The target is a UPF0033 domain-containing protein from the Terrabacteria group.

Target sequence: MQIVDARGLSCPEPAMMAYDALEEFPNEPVKILVSNATSKVNVSEVARRKRREVTVERDGDDFVIIVQ

Starting nanobody (VHH), numbered sequentially along the chain: QVQLQESGGGLVQAGGSLRLSCAASERNDRIQLMGWFRQGPGKEREFAAAIRLKWGITYYADSVKGRFTISRDNDKNTVYLQMNSLKPDDTAVYYCAALTAFVGLAMRRAEAWNYWGQGTQVTVSS

Folding the sequences together gives this model.
Amino acid sequence: MQIVDARGLSCPEPAMMAYDALEEFPNEPVKILVSNATSKVNVSEVARRKRREVTVERDGDDFVIIVQ
Amino acid sequence: QVQLQESGGGLVQAGGSLRLSCAASERNDRIQLMGWFRQGPGKEREFAAAIRLKWGITYYADSVKGRFTISRDNDKNTVYLQMNSLKPDDTAVYYCAALTAFVGLAMRRAEAWNYWGQGTQVTVSS
């Protein structure tokens, strides 16, 4: 599983990183870490537009987005 | 294998300026960040600046904000560090580095970086 650690970054950087990672790993599970709800929403939307399945979990104040 | 070559170091008086360059030996689309670390006498290697090659977003250590500017060329295989208002405390070996992982704040740790140049000495006299 590939990891994108975008915690501590502000919009739009986490979504930009997610886009790039999903382009590089189109056929592998990707785990994306973000620190706010806006980034969680934007990253999830990037993954769904690429026709990937999205699961979102909380880890304290952070969000974990699993893209399959 | 990516090799990094720094240039532009030297001796300069306090208040002066220098411009460092770092060229990668080949284009590598997997490189996400290029940046600069520095190591002063008797100190640990510390983060100075970085740039995300694709988007041009820049990051700076607090100690250099407003004085240093990182930039990249159009081919995204060369980065530059413009260092203005230099102080004696800026004296260090400056290392260029490249990073392939998708990280945010972890970029500030030297251990996150995959490729390193040999370093170029910057000496700022009082």

Every structure and binding outcome described here comes from computation, and none has been measured.

The R52I/G104W mutant is predicted to bind far worse than the starting nanobody, which serves as the template. In the template, Arg52 of CDR2 rests against target Met17, and Gly104 of CDR3 forms a main-chain hydrogen bond with target Asp5. The mutant has no reliably modelled binding mode. Tryptophan may crowd the closely paired backbones, and isoleucine lacks the reach and charge of arginine, but the two effects cannot be separated here.

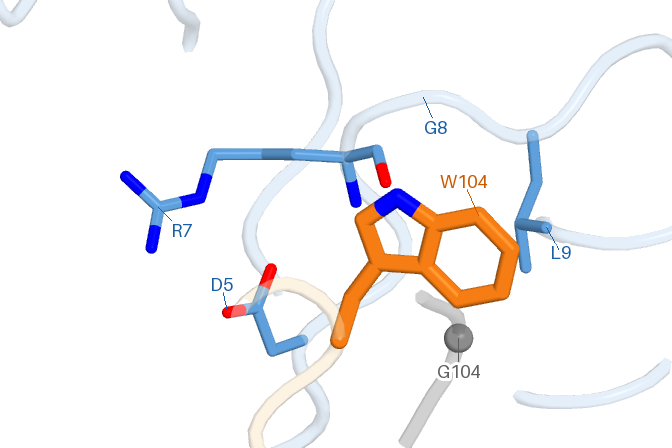
The G104W change with target Asp5, Arg7, Gly8 and Leu9, showing the old side chain in gray, the new one in orange and target residues in blue. In every panel, a dashed line is a polar contact in that particular model; the text follows the consensus of the predictions, so the two can differ.

R52S alone is predicted to impair binding severely, leaving the nanobody without a well-defined position on the target. Serine is probably too short to cover target Met17 as Arg52 does. The change also removes a positive charge facing an acidic surface, which may matter as much as the packing.

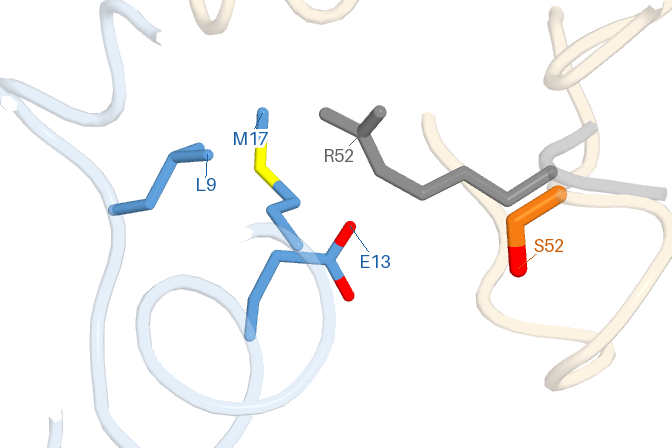
The R52S change near target Leu9, Glu13 and Met17.

For R30Y/F102D, predicted binding is much worse, and no dependable complex emerges. Template Arg30, in CDR1, forms a salt bridge with target Glu24. Phe102, in CDR3, lies against target Val4, Asp20, Ala21 and Glu24 while its backbone hydrogen-bonds to that of Asp5. Together the changes remove a complementary charge and bring a carboxylate toward an acidic helix.

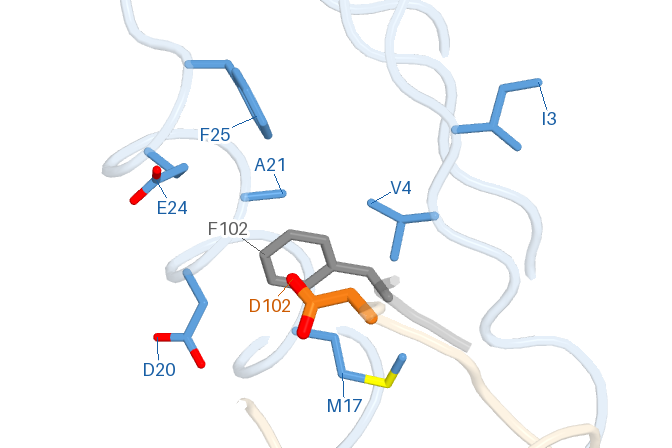
The F102D change of the R30Y/F102D mutant, with target Val4, Asp20, Ala21, Glu24 and neighbors.

F102D by itself is also predicted to bind far worse, again with no settled binding mode. This change is therefore sufficient for a large loss, and the effect of R30Y remains unknown. Aspartate probably covers target Val4 and Ala21 poorly and is repelled by Asp20 and Glu24.

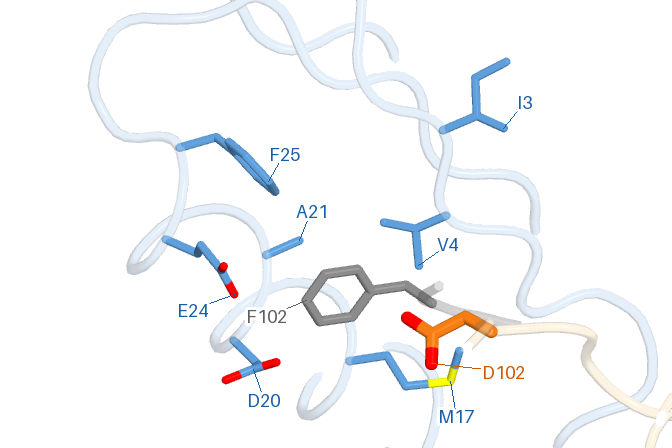
The single F102D change among target Ile3, Val4, Met17, Asp20, Ala21, Glu24 and Phe25.

F102L is predicted to impair binding greatly, and the complex cannot be modelled with confidence. Leucine preserves the nonpolar character of Phe102, so hydrophobicity alone appears insufficient. Its shorter, branched side chain may fail to span the space between Val4 on the target's strand and Ala21 and Glu24 on its helix.

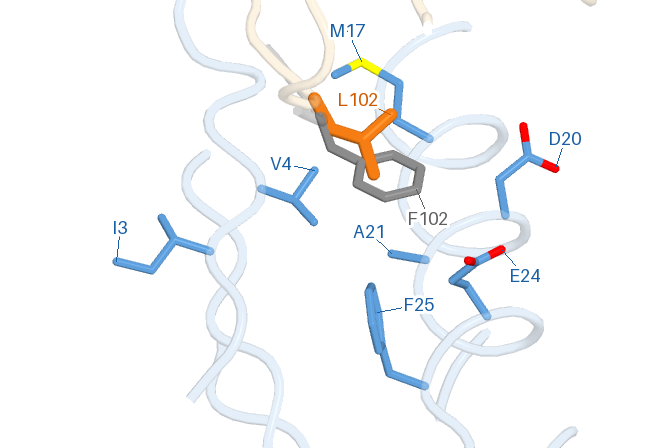
The F102L change with target Val4, Asp20, Ala21, Glu24 and surrounding residues.

The L105D mutant is predicted to bind better. Like the leucine it replaces in CDR3, Asp105 sits against target Gly8, and it adds a main-chain hydrogen bond to target Arg7. Elsewhere, binder Phe102 gains contact with target Met17 as binder Arg52 loses it. The gain may reflect closer backbone pairing along the target loop. A negative charge could also suit the vicinity of Arg7, although no salt bridge is seen. L105D is carried into the template.

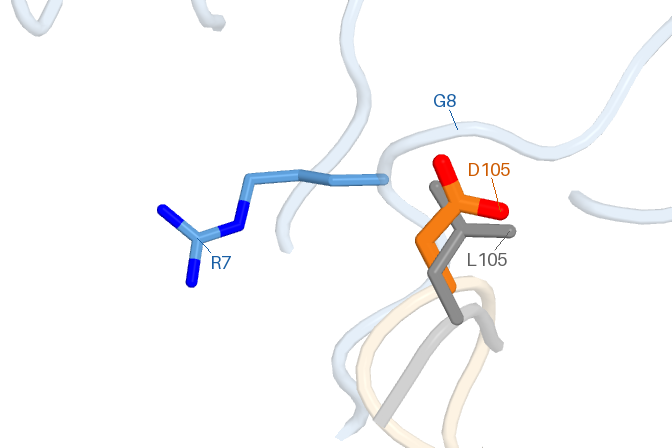
The L105D change beside target Arg7 and Gly8.

F102Y is predicted to improve binding further. In the current template, Phe102 touches target Val4, Met17, Asp20, Ala21, Glu24 and Phe25. Tyrosine keeps the packing against Val4, Met17, Asp20 and Ala21 and the backbone bond to Asp5. It gives up Phe25 and now engages Glu24 through a hydrogen bond. The site seems to suit a long side chain with a polar tip that can meet the carboxylate. The template now carries F102Y/L105D.

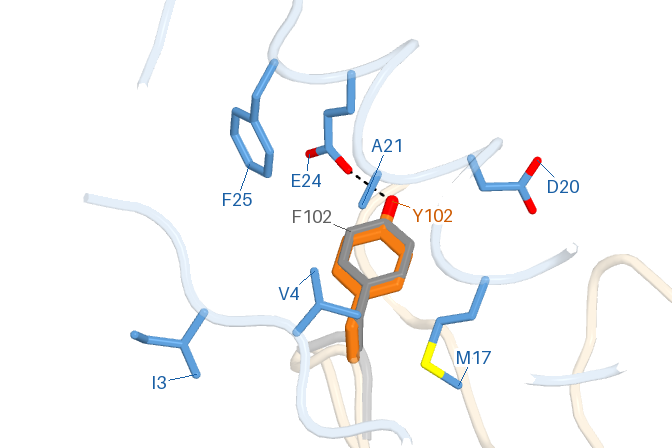
The F102Y change with target Val4, Met17, Asp20, Ala21, Glu24, Phe25 and nearby Ile3.

With R30K/Y59W, the nanobody is predicted to bind much worse and has no clear placement on the target. Arg30 only grazes target Glu24 in this template, whereas Tyr59 of CDR2 both lies against target Glu13 and hydrogen-bonds to it. Lysine preserves the charge at position 30, while tryptophan removes the hydroxyl and enlarges the ring at position 59. Y59W is thus the likelier cause, though neither change is tested alone.

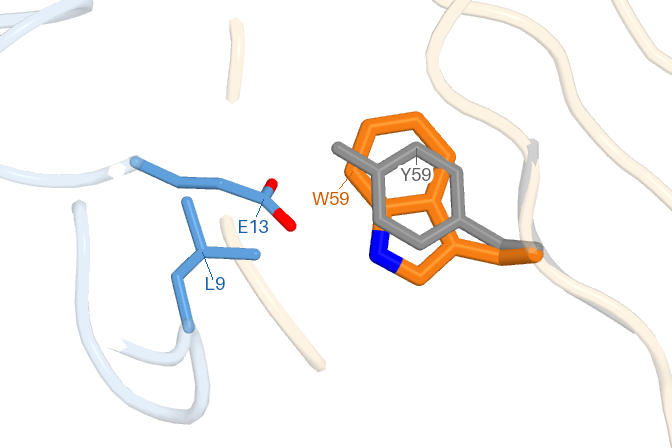
The Y59W change laid onto the template's pose, near target Leu9 and Glu13.

Y102K/G104Y is predicted to impair binding sharply, and the model yields no trustworthy interface. Lysine removes the ring that lies on target Val4, Met17, Asp20 and Ala21, although its charge should suit the nearby acids. Tyrosine at position 104 adds bulk where the template's glycine pairs with the backbone of target Asp5. Either change could contribute.

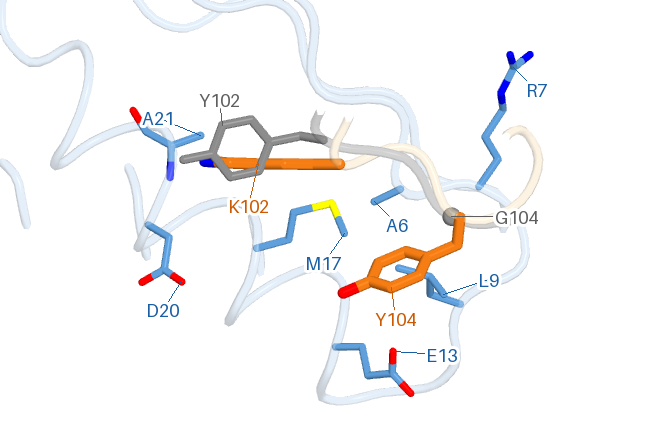
The Y102K/G104Y changes laid onto the template's pose, with target Ala6, Arg7, Leu9, Glu13, Met17, Asp20 and Ala21.

L99N/Y102R is predicted to improve binding. Arg102 retains the packing on target Val4 and Ala21 and the main-chain bond to Asp5, and it forms salt bridges with Asp20 and Glu24. It does not touch target Met17 as tyrosine did, but binder Arg52 regains that contact. Arginine plausibly fits because its aliphatic stem covers the nonpolar patch while its guanidinium reaches the acids. Position 99 of CDR3 makes no persistent target contact as leucine or asparagine, yet an indirect effect on the loop cannot be excluded. Both changes are kept, making L99N/F102R/L105D the template.

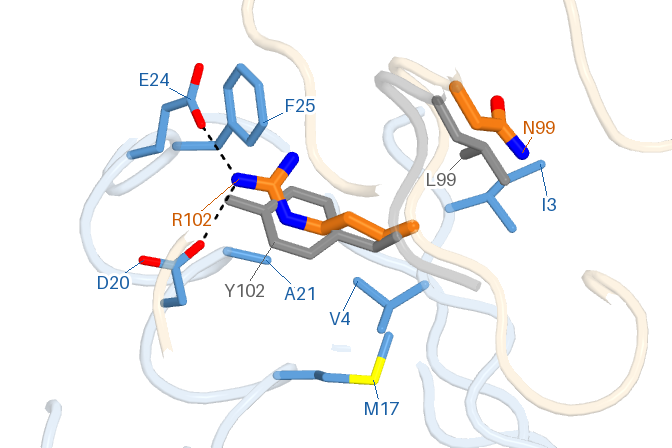
The L99N/Y102R changes, with target Val4, Asp20, Ala21, Glu24 and their neighbors.

The R102N/G104K mutant is predicted to bind far worse, with no convincing bound arrangement. Asparagine is short and neutral, so it cannot reproduce the salt bridges from Arg102 to target Asp20 and Glu24. Lysine puts a positive charge back into CDR3, but in place of the glycine that lies along target Asp5, where there may be little room. The loss cannot be assigned to one change.

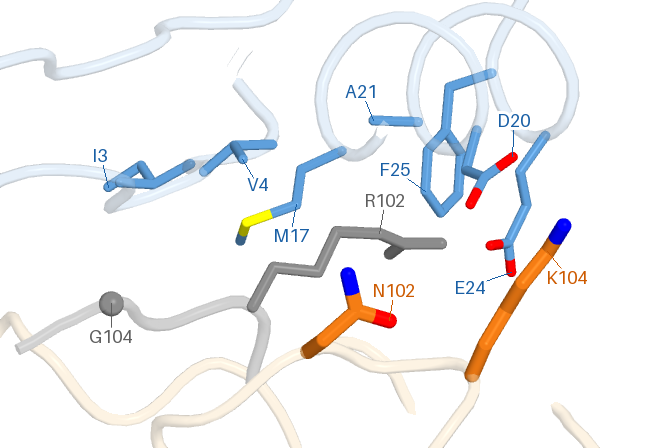
The R102N/G104K changes with target Ile3, Val4, Met17, Asp20, Ala21, Glu24 and Phe25.

A106H is predicted to impair binding. Ala106 of CDR3 makes only marginal contact with target Asp5, and histidine forms a hydrogen bond to that residue. The contacts do not explain the loss, but they show that an added hydrogen bond need not improve the prediction.

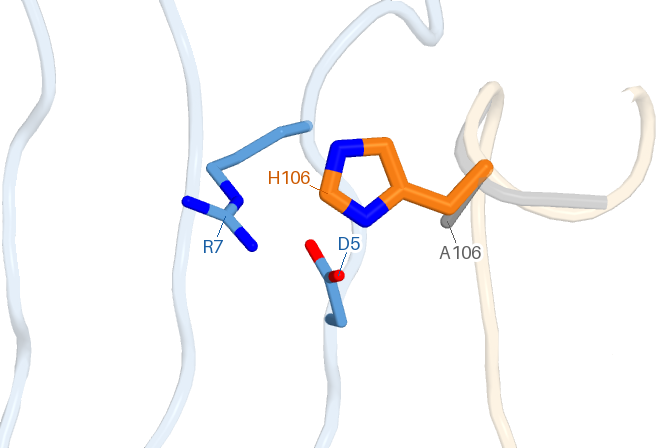
The A106H change next to target Asp5 and Arg7.

Predicted binding is far worse for R102D, which has no reliably placed complex. The change reverses the charge that pairs with target Asp20 and Glu24 and shortens the stem that covers Val4 and Ala21. As with F102D, repulsion and lost packing are the probable causes.

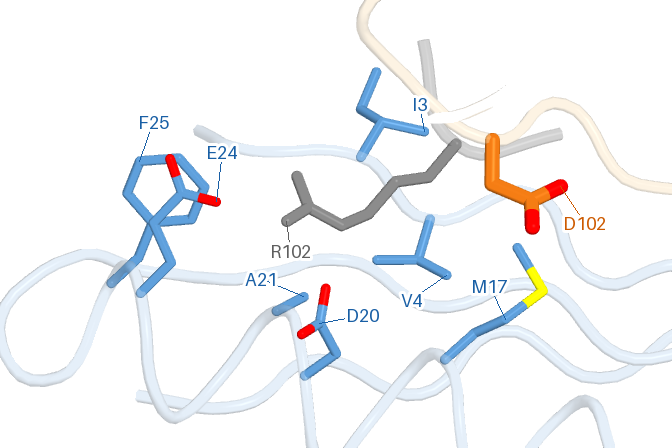
The R102D change laid onto the template's pose, with target Val4, Asp20, Ala21, Glu24 and adjacent residues.

Y59T/D105A is predicted to bind worse than the template. Thr59 loses the hydrogen bond and packing that tyrosine makes with target Glu13. CDR2 also adjusts: Arg52 now lies against Glu13 and forms a salt bridge with it, Ile57 gains target Met16, and Trp55 loses target Met17 and Asp20. Ala105 keeps both the main-chain bond to target Arg7 and the contact with Gly8, so neither requires aspartate. The contacts point toward Y59T, although the lost charge at position 105 may contribute.

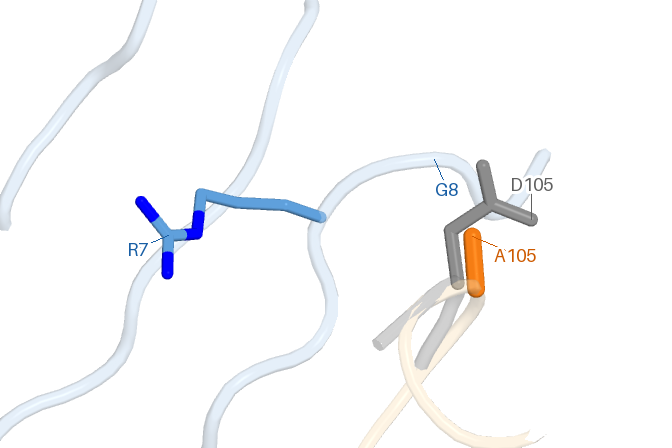
The D105A change beside target Arg7 and Gly8.

Y59T/R102K is predicted to impair binding substantially. Thr59 again makes no lasting target contact, and binder Arg52 again forms a salt bridge with target Glu13. Lys102 preserves the packing on target Val4 and Ala21, the backbone bond to Asp5 and the salt bridge to Glu24, but not the bridge to Asp20. The loss is larger than for Y59T/D105A, which suggests that a compact amino group serves these acids less well than a broad guanidinium. R102K is not tested alone, however.

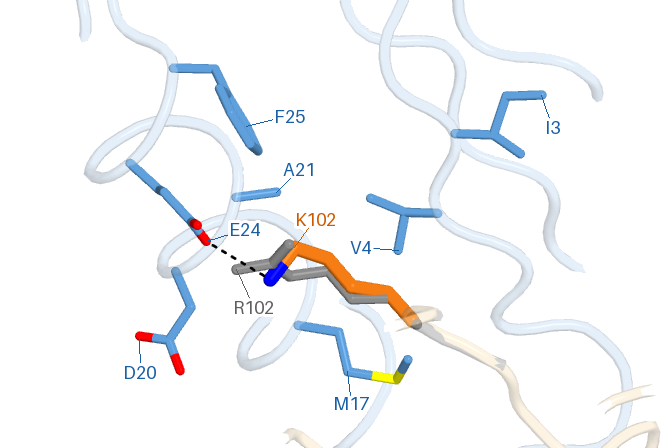
The R102K change among target Val4, Asp20, Ala21, Glu24 and neighboring residues.

The R52F/R102F mutant is predicted to bind much worse, and its position on the target is unresolved. It replaces both the arginine that rests on target Met17 and the one that pairs with Asp20 and Glu24. Phenylalanine at position 102 supports a defined complex in earlier templates, so suspicion falls on R52F or on the combined removal of positive charge from an acidic interface.

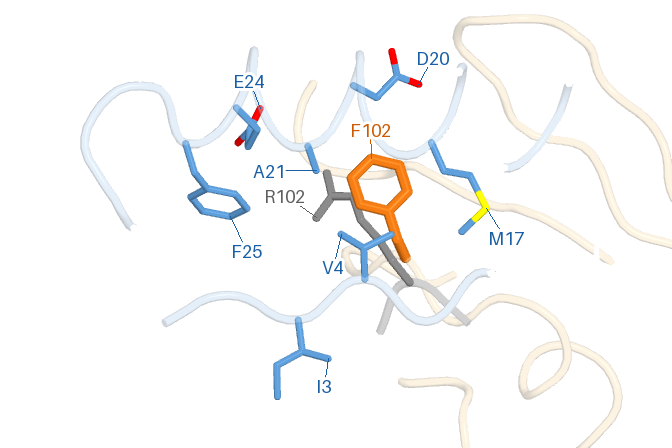
The R102F change with target Ile3, Val4, Met17, Asp20, Ala21, Glu24 and Phe25.

G104R on its own is predicted to impair binding severely, with no credible docked structure. Gly104 contacts target Asp5 through its backbone, and a long side chain probably obstructs that close approach or alters the CDR3 conformation. This agrees with the double mutants carrying tryptophan, tyrosine or lysine here, and it indicates that positive charge helps only where it fits.

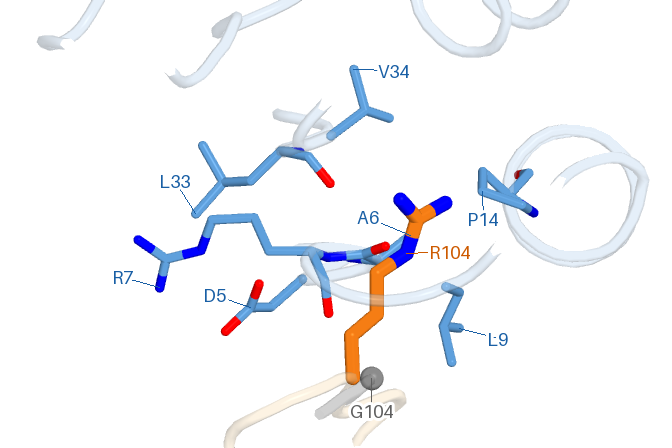
The G104R change laid onto the template's pose, with target Asp5, Ala6, Arg7, Leu9, Pro14, Leu33 and Val34.

N28T leaves predicted binding essentially unchanged. Neither asparagine nor threonine at this CDR1 position makes sustained contact with the target, consistent with a neutral exchange of small polar residues. The template keeps Asn28.

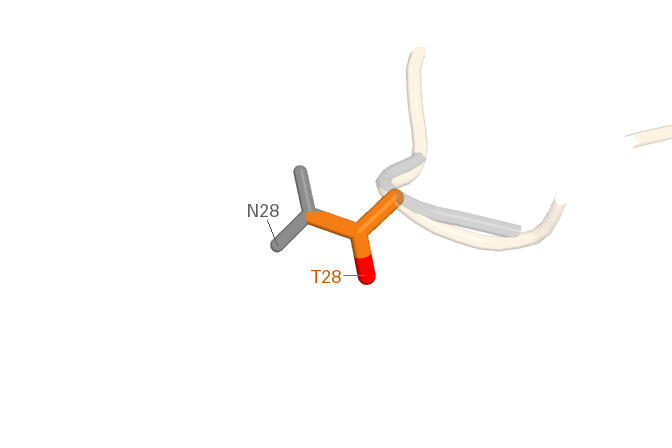
The N28T change, with no target residue close enough to be drawn.

The best design overall is L99N/F102R/L105D, which has a confidently modelled interface and is predicted to bind far better than the starting nanobody.

Final sequence: QVQLQESGGGLVQAGGSLRLSCAASERNDRIQLMGWFRQGPGKEREFAAAIRLKWGITYYADSVKGRFTISRDNDKNTVYLQMNSLKPDDTAVYYCAANTARVGDAMRRAEAWNYWGQGTQVTVSS

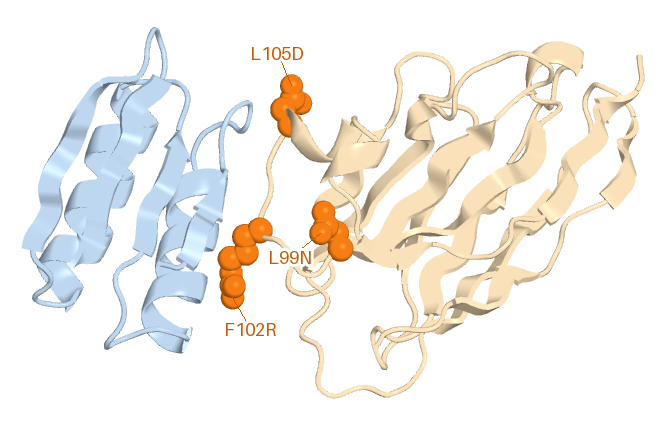
The final complex, with the target in pale blue, the nanobody in pale orange and the side chains that differ from the start as orange spheres.

Against this target, the predictions favor a CDR3 that pairs its backbone with target Asp5 and Arg7 through binder positions 102, 104 and 105. Position 102 needs a long side chain that covers target Val4 and Ala21, preferably with a tip that bonds to the acidic helix. Tyrosine is preferred to phenylalanine, and arginine, introduced together with Asn99, fares best. Position 104 is best left as glycine, and aspartate is preferred to leucine at position 105.

Along the target helix, the favored design places Tyr59 and Ile57 on Glu13, Arg52 on Met17, and Trp55 across Met16, Met17 and Asp20, with Lys54 and Arg30 forming salt bridges to Asp20 and Glu24, respectively. Of these, only Arg52 is probed by a single change, and Lys54, Trp55 and Ile57 are never varied. The predictions argue against aspartate or leucine at position 102, large side chains at 104, histidine at 106 and replacement of Arg52, and, less directly, against replacement of Tyr59.